User: The target is a DUF6362 domain-containing protein from Acetobacter. Where does this 89-residue minibinder meet it?

Target sequence: MGTNGTPAEMIACKPMNGAEMAHMVEHRLFEAGFTLACLPAHGIRPSSRCAAWGETLMDLDDLLSLTAESEIRPPMPSAAAISRMDEAFDWVQSIQDAGHRRVVLLWMMIHPLTRRHRYSWRQIGDTMGSNHVTVKSWFHRGLSSITKKIYA

Starting binder: MSEKKKELKKKLLELDKRFLRRFLKVIKDEEVRKLYDEEREKIKSSIPKAVEKVEEEFKRYLYLYFYRQYLQLYVIFLIKYDTDDKKRQ

A model of the two together, with the target as the first chain:
Amino acid sequence: MGTNGTPAEMIACKPMNGAEMAHMVEHRLFEAGFTLACLPAHGIRPSSRCAAWGETLMDLDDLLSLTAESEIRPPMPSAAAISRMDEAFDWVQSIQDAGHRRVVLLWMMIHPLTRRHRYSWRQIGDTMGSNHVTVKSWFHRGLSSITKKIYA
Amino acid sequence: MSEKKKELKKKLLELDKRFLRRFLKVIKDEEVRKLYDEEREKIKSSIPKAVEKVEEEFKRYLYLYFYRQYLQLYVIFLIKYDTDDKKRQ
């Protein structure tokens, strides 16, 4: 068995089955969350305190300030990465069930330096008032909704 | 203000309109809409001064900064204020 090409090459050459489509969508959602986390958070000082949302469930700027003794930052996203992020958030917007949509959005929150999910499944469960097994099920239902929309 | 700064200001104000349109496709609750309007207006009101201060080499950075502000606000509202599952919270 030879090496397979990239997912883009597979899409161009033959139709993807449902599992392959779901993996592609999941990858795109992760990439979109990472791209969001890499967008510039530092604007014109001192007006950075005009942030519209106040304290969030996750405060990436606080984590970055604790580790910002060096100027290590992820690179600014390319225009292409931003376009793919926009498309992915449009997919998430299309999820009809608000609970499934909320779980997907929480799982998409990515720490820009560690590249890990910001919230564990148990933390998402606590936020949603449910156990982590149920929350994982809601994520996969949201993912299925996106997959069906893309290939409908 | 310069013509290039006028164009940047126009692009930033267009982000406000674009994310409002996205919000309205998902969240229909008028009370949540009022909260969203309050928060997006805080972002919008900071645009004129930011555009006046920005140096040419940082215009793309400023655009992406406001892009993040609007996108994060939209995402936060989808996480916190989509009320299909919460009738009075």
């Amino acid at each position: 068995m030879g090496t397979n090409g990239t997912p883009a090459e597979m899409i161009a050459c033959k139709p993807m089955n449902g599992a392959e489509m779901a993996h592609m969508v999941e990858h795109r959602l992760f990439e979109a969350g990472f791209t969001l986390a890499c967008l510039p958070a530092h604007g014109i000082r001192p007006s950075s305190r005009c942030a519209a949302w106040g304290e969030t469930l996750m405060d990436l700027d606080d984590l970055l300030s604790l580790t910002a003794e060096s100027e290590i930052r992820p690179p600014m996203p390319s225009a292409a990465a931003i376009s793919r992020m926009d498309e992915a958030f449009d997919w998430v917007q299309s999820i009809q069930d608000a609970g499934h949509r909320r779980v997907v959005l929480l799982w998409m929150m990515i720490h820009p330096l560690t590249r890990r999910h910001r919230y564990s499944w148990r933390q998402i469960g606590d936020t949603m008032g449910s156990n982590h097994v149920t929350v994982k099920s809601w994520f996969h239902r949201g993912l299925s909704s996106i997959t069906k929309k893309i290939y409908a | 203000m310069s013509e290039k700064k006028k164009e940047l200001k126009k692009k930033l104000l267009e982000l406000d309109k674009r994310f409002l349109r996205r919000f309205l496709k998902v969240i229909k609750d008028e009370e949540v809409r009022k909260l969203y309007d309050e928060e997006r207006e805080k972002i919008k009101s900071s645009i004129p001064k930011a555009v006046e201060k920005v140096e040419e080499e940082f215009k793309r950075y400023l655009y992406l900064y406001f892009y993040r502000q609007y996108l994060q606000l939209y995402v936060i509202f989808l996480i916190k204020y989509d009320t299909d599952d919460k009738k009075r919270q």

Expert: The site includes a hydrophobic surface formed by target L36, L39, I82, M85, F89 and L105, alongside acidic D86 and D90 and basic R101 and R102. The binder engages it mainly through helix 3. All structures and binding effects here are computed, and only experiments could confirm them. Each mutant is built from and compared with the incumbent, the best design so far.

User: What do the binder changes K53R and L73I do?

Expert: Predicted binding is about the same, so the starting design stays. Neither position 53 in helix 2 nor 73 in helix 3 holds a steady target contact before or after, although the pose shifts.

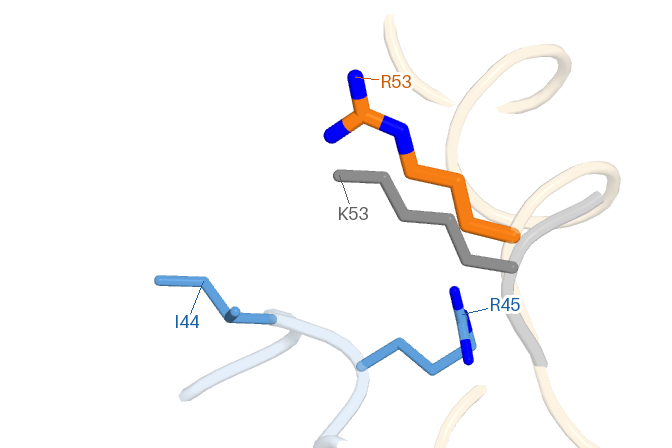
K53R near target I44 and R45, with the old side chain gray, the new one orange and target residues blue. Throughout, dashed lines are the polar contacts of just the one model drawn; the text goes by what most predictions agree on, which may be fewer bonds.

User: What about V26I, F58D and K87E?

Expert: This mutant is predicted to bind better and becomes the incumbent. In helix 1, the larger I26 keeps valine's contact with target Q93 and also reaches R101. In helix 3, D58 forms a salt bridge with target R45, where phenylalanine had no steady partner. Loop position 87 stays unengaged. Both new contacts plausibly help, but the pose shifts and no change is isolated.

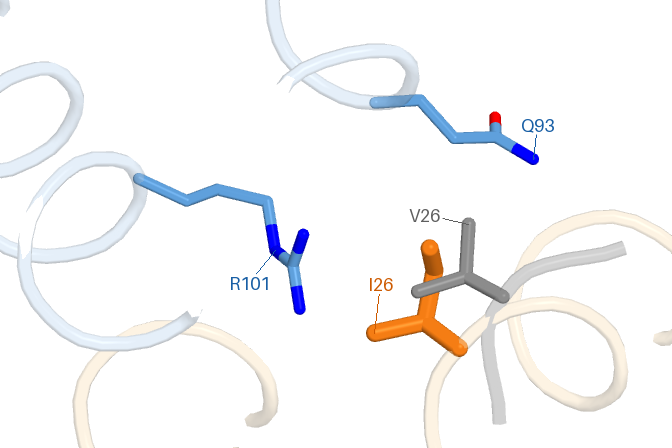
V26I with target Q93 and R101.

User: And L73I, L78P and K80L?

Expert: The calculation disfavors them. All lie in helix 3, where position 73 remains unengaged. L80 trades lysine's glancing contact with target L63 for contact with L105 and a backbone hydrogen bond to R102. However, P78 loses target L105, and in the shifted pose binder Y61 and R68 lose hydrogen bonds. Proline may disturb the helix, since it lacks a backbone amide hydrogen.

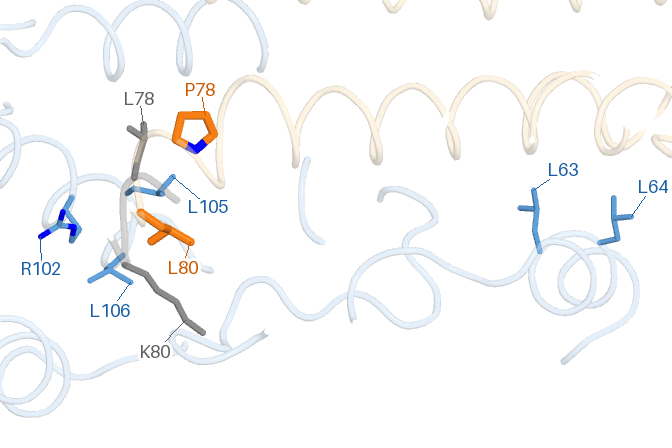
K80L and L78P with target L63, R102 and L105.

User: How do D58E, Y61V and K80L fare?

Expert: This mutant is predicted to bind worse. The pose shifts, E58 loses the salt bridge to target R45, and L80 only grazes target L57. Binder Y61, in helix 3, lies against target P40, R45, W53 and M76 and hydrogen-bonds to the H42 backbone. Valine keeps only P40, probably being too small to span that surface.

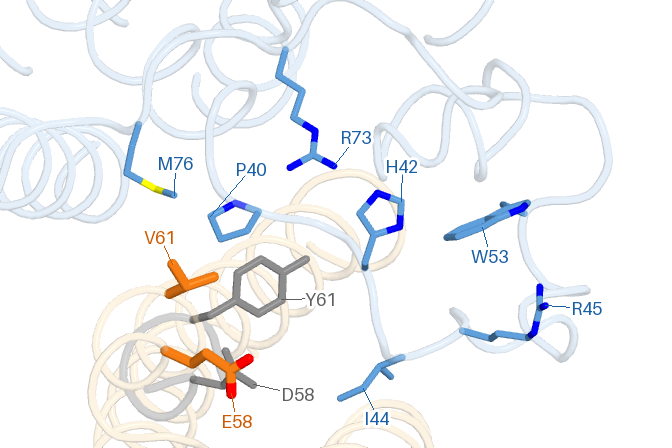
Y61V and D58E with target P40, H42, R45, W53 and M76.

User: What happens with Y67K and L78V?

Expert: The calculation favors this pair, and both carry forward. In helix 3, K67 keeps contact with target I82, gives up M85, and replaces tyrosine's hydrogen bond to D86 with a salt bridge, while binder R22 loses its own bridge to that aspartate. V78 retains target L105 and adds R101. The gain could come from charge pairing, a better fit at 78, or both.

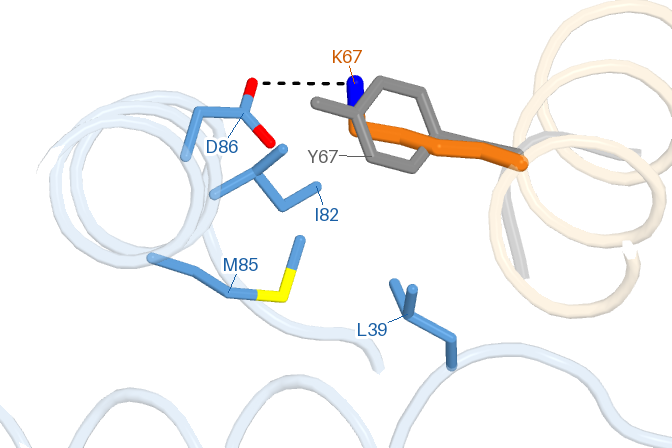
Y67K with target I82, M85 and D86.

User: What about L71Y and D82G?

Expert: Predicted binding holds level, and the incumbent stays. Y71, in helix 3, keeps leucine's contacts with target L36, M85 and F89 and adds a hydrogen bond to D86. In the following loop, G82 loses the salt bridge to target R101 and only brushes A98 and R102. A gain and a loss may cancel.

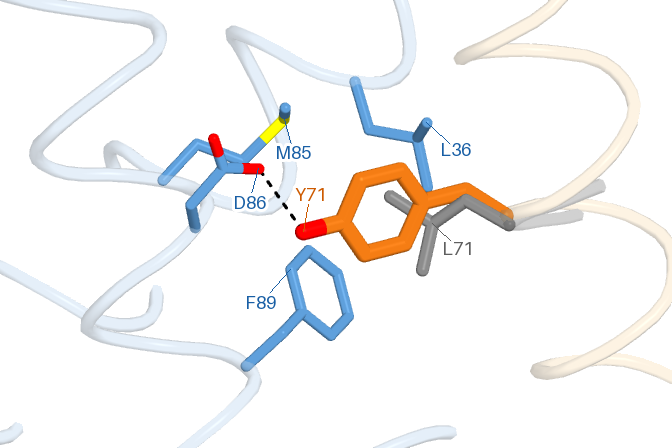
L71Y with target L36, M85, D86 and F89.

User: And E57Q with R68Y?

Expert: This mutant is predicted to bind far worse, with no reliable placement on the target. Both positions are in helix 3. In the incumbent, E57 has no steady partner, whereas R68 hydrogen-bonds to the backbone of target A37 and L39 and rests against L39 and A41. Losing arginine is the likelier cause, since a rigid tyrosine is poorly suited to reproducing those bonds.

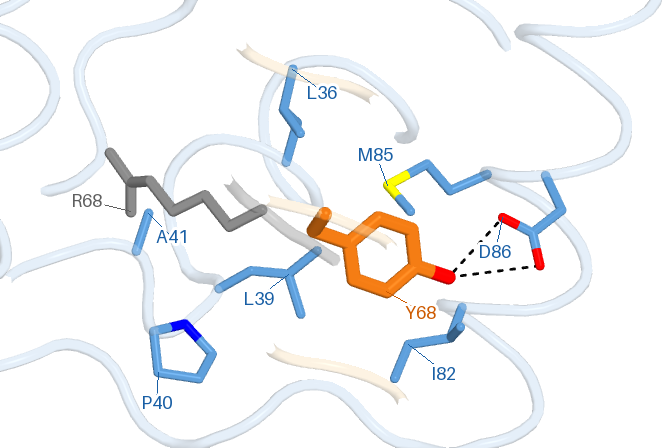
R68Y with target L36, L39, P40 and A41.

User: What if E55K accompanies L71Y and D82G?

Expert: The calculation has no clear preference, so the incumbent remains. Y71 again adds a hydrogen bond to target D86, and G82 again loses the bridge to target R101. Binder loop position 55 has no steady contact with either charge, suggesting that it matters little.

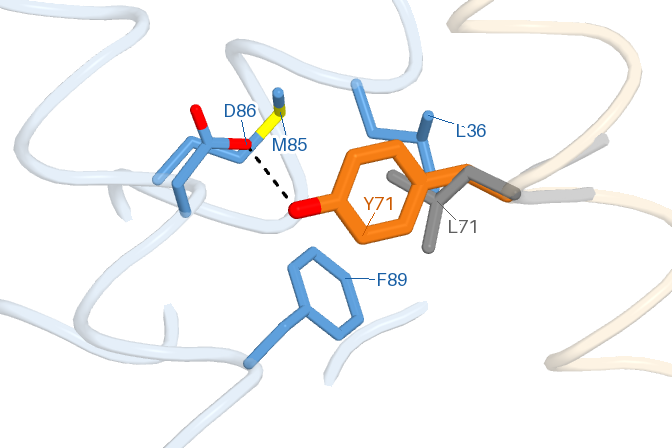
L71Y beside target L36, M85, D86 and F89.

User: How about Q69I, D82F and T83E?

Expert: These are disfavored by the calculation. I69, in helix 3, still touches target L57. In the loop, F82 keeps target A98 but loses R102 and the R101 salt bridge, while position 83 goes from grazing target A98 to touching R102. The pose also shifts. The lost bridge alone seems insufficient as an explanation, because the G82 mutants lose it and stay level.

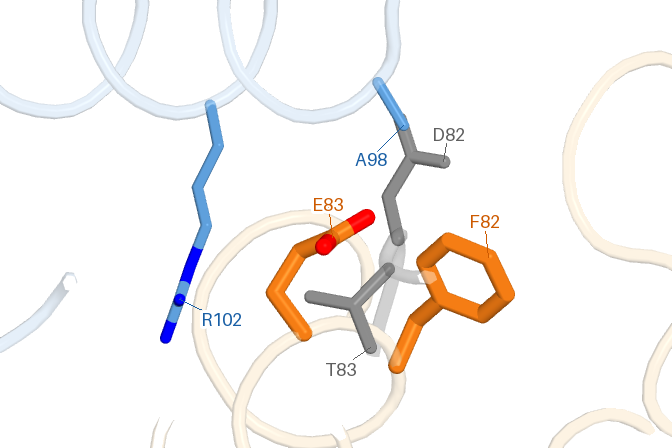
D82F and T83E with target A98 and R102, the old binder laid onto the new pose.

User: What do I26Y, D58W and R68V do?

Expert: The calculation strongly disfavors them and yields no trustworthy complex. Bulky rings replace residues that touch target Q93, R101 and R45, and valine's side chain cannot make arginine's hydrogen bonds. Suspicion again falls on binder position 68, though any of the changes could contribute.

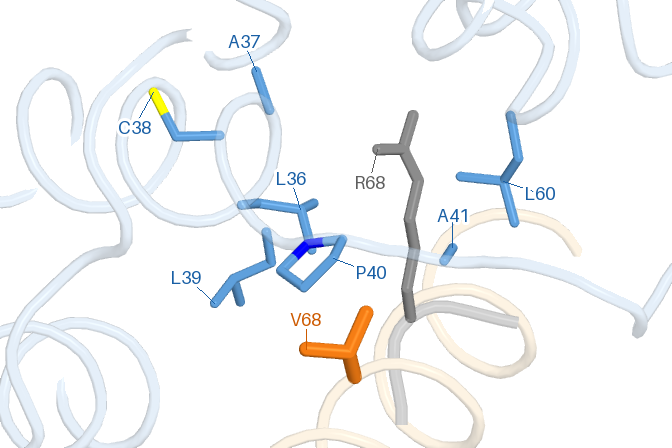
R68V with target A37, L39 and A41.

User: And S46Q, L62K and R68K?

Expert: This mutant is predicted to bind about as well and is not adopted. In a shifted pose, Q46 in helix 2 loses a faint contact with target L57, and K62 in helix 3 leaves target W53 to skim G43 and I44. K68 swaps target A41 for L66 but preserves the hydrogen bonds to the A37 and L39 backbone. That suggests a long, positive hydrogen-bond donor is what suits this position.

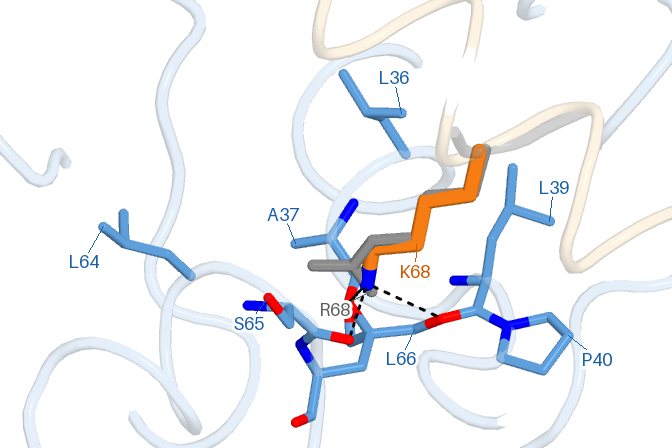
R68K with target A37, L39 and L66.

User: What about S46R and V75I?

Expert: Computed binding hardly moves, leaving the incumbent in place. R46 settles against target L57 and hydrogen-bonds to the backbone of target E55. In helix 3, I75 keeps valine's contacts with target F89 and M109 but loses L105. The effects may offset each other, or both be small.

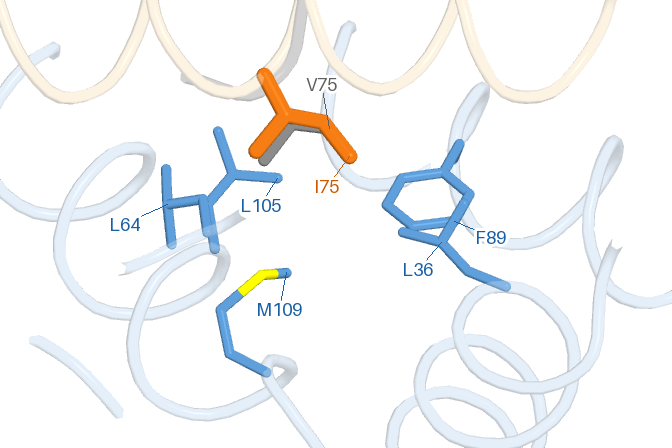
V75I with target F89, L105 and M109.

User: How do K53R, E55W and K67D fare?

Expert: They are predicted to make binding far worse, and the mutant cannot be placed reliably. In the incumbent, K53 touches target W53 and hydrogen-bonds to the A52 backbone, while binder E55 is unengaged. K67D puts a negative charge where lysine pairs with target D86. Repulsion is a plausible cause, though the other changes cannot be excluded.

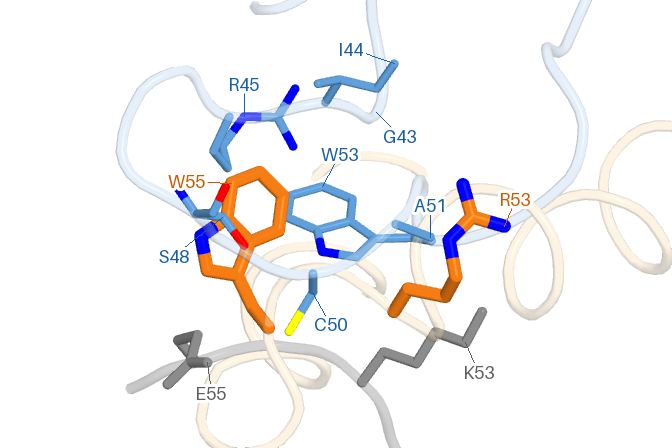
E55W and K53R with target I44, R45 and W53, the mutant laid onto the earlier design's pose.

User: And E55Q with T83D?

Expert: Predicted binding is essentially unchanged, and neither is kept. Both are loop positions: 55 still lacks a steady partner, and 83 only brushes target A98 before and after.

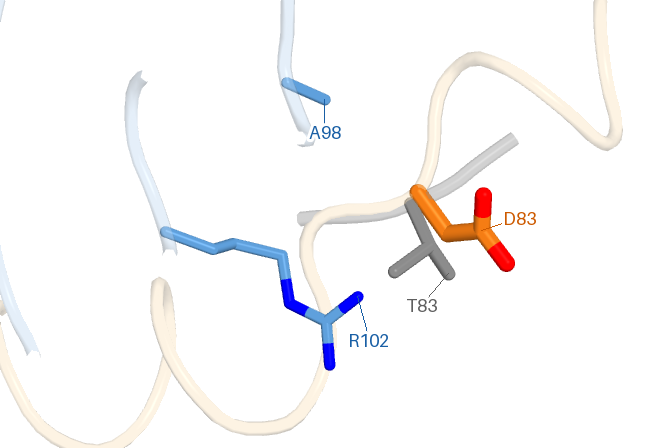
T83D with target A98 and R102.

User: What happens with I43T, Q69E and D82K?

Expert: This mutant is strongly disfavored by the calculation, with no dependable pose. In the incumbent, I43 in helix 2 and Q69 both touch target L57, and binder D82 pairs with target R101. A polar threonine and a charged glutamate may suit that leucine poorly, and lysine may be repelled by target R101 and R102. These effects cannot be separated.

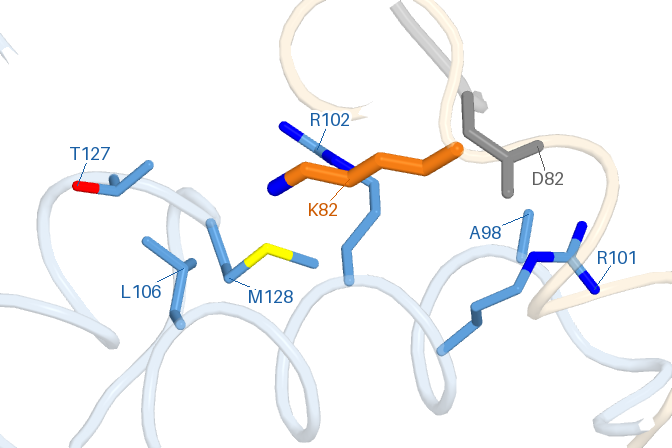
D82K with target A98, R101 and R102, the mutant laid onto the earlier design's pose.

User: Which design comes out best overall?

Expert: The incumbent carrying V26I, F58D, Y67K, L78V and K87E. It is predicted to bind far better than the start, with a confidently modelled interface.

Final sequence: MSEKKKELKKKLLELDKRFLRRFLKIIKDEEVRKLYDEEREKIKSSIPKAVEKVEEEDKRYLYLYFKRQYLQLYVIFVIKYDTDDKERQ

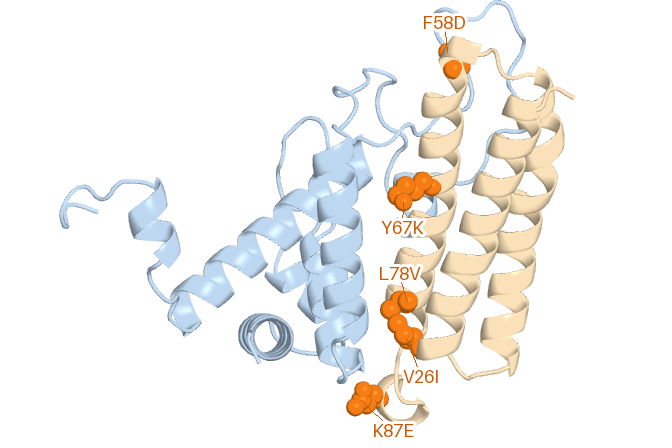
The final complex, with the target pale blue, the binder pale orange and side chains that differ from the start as orange spheres.

User: So what does this target want from a binder?

Expert: The predictions favor an interface carried by helix 3. Hydrophobic binder residues L64, L71, V75, V78 and I79 cover the target surface from L39 and I82 to F89 and L105, while the large aromatics Y61 and Y65 meet the target loop around P40. From helix 1, I26 reaches target Q93 and R101.

They also favor matched polar groups: arginine or lysine at binder 68 for the backbone of target A37 and L39, lysine at 67 for target D86, and aspartate at 58 near target R45. Aspartate at binder 82 complements target R101, although glycine is tolerated alongside L71Y.

The disfavored mutants suggest avoiding proline within helix 3, a small residue at 61, tyrosine or valine at 68, and charges at 67 or 82 that match those of their target neighbors. Because the changes come in groups, each of these preferences remains an inference.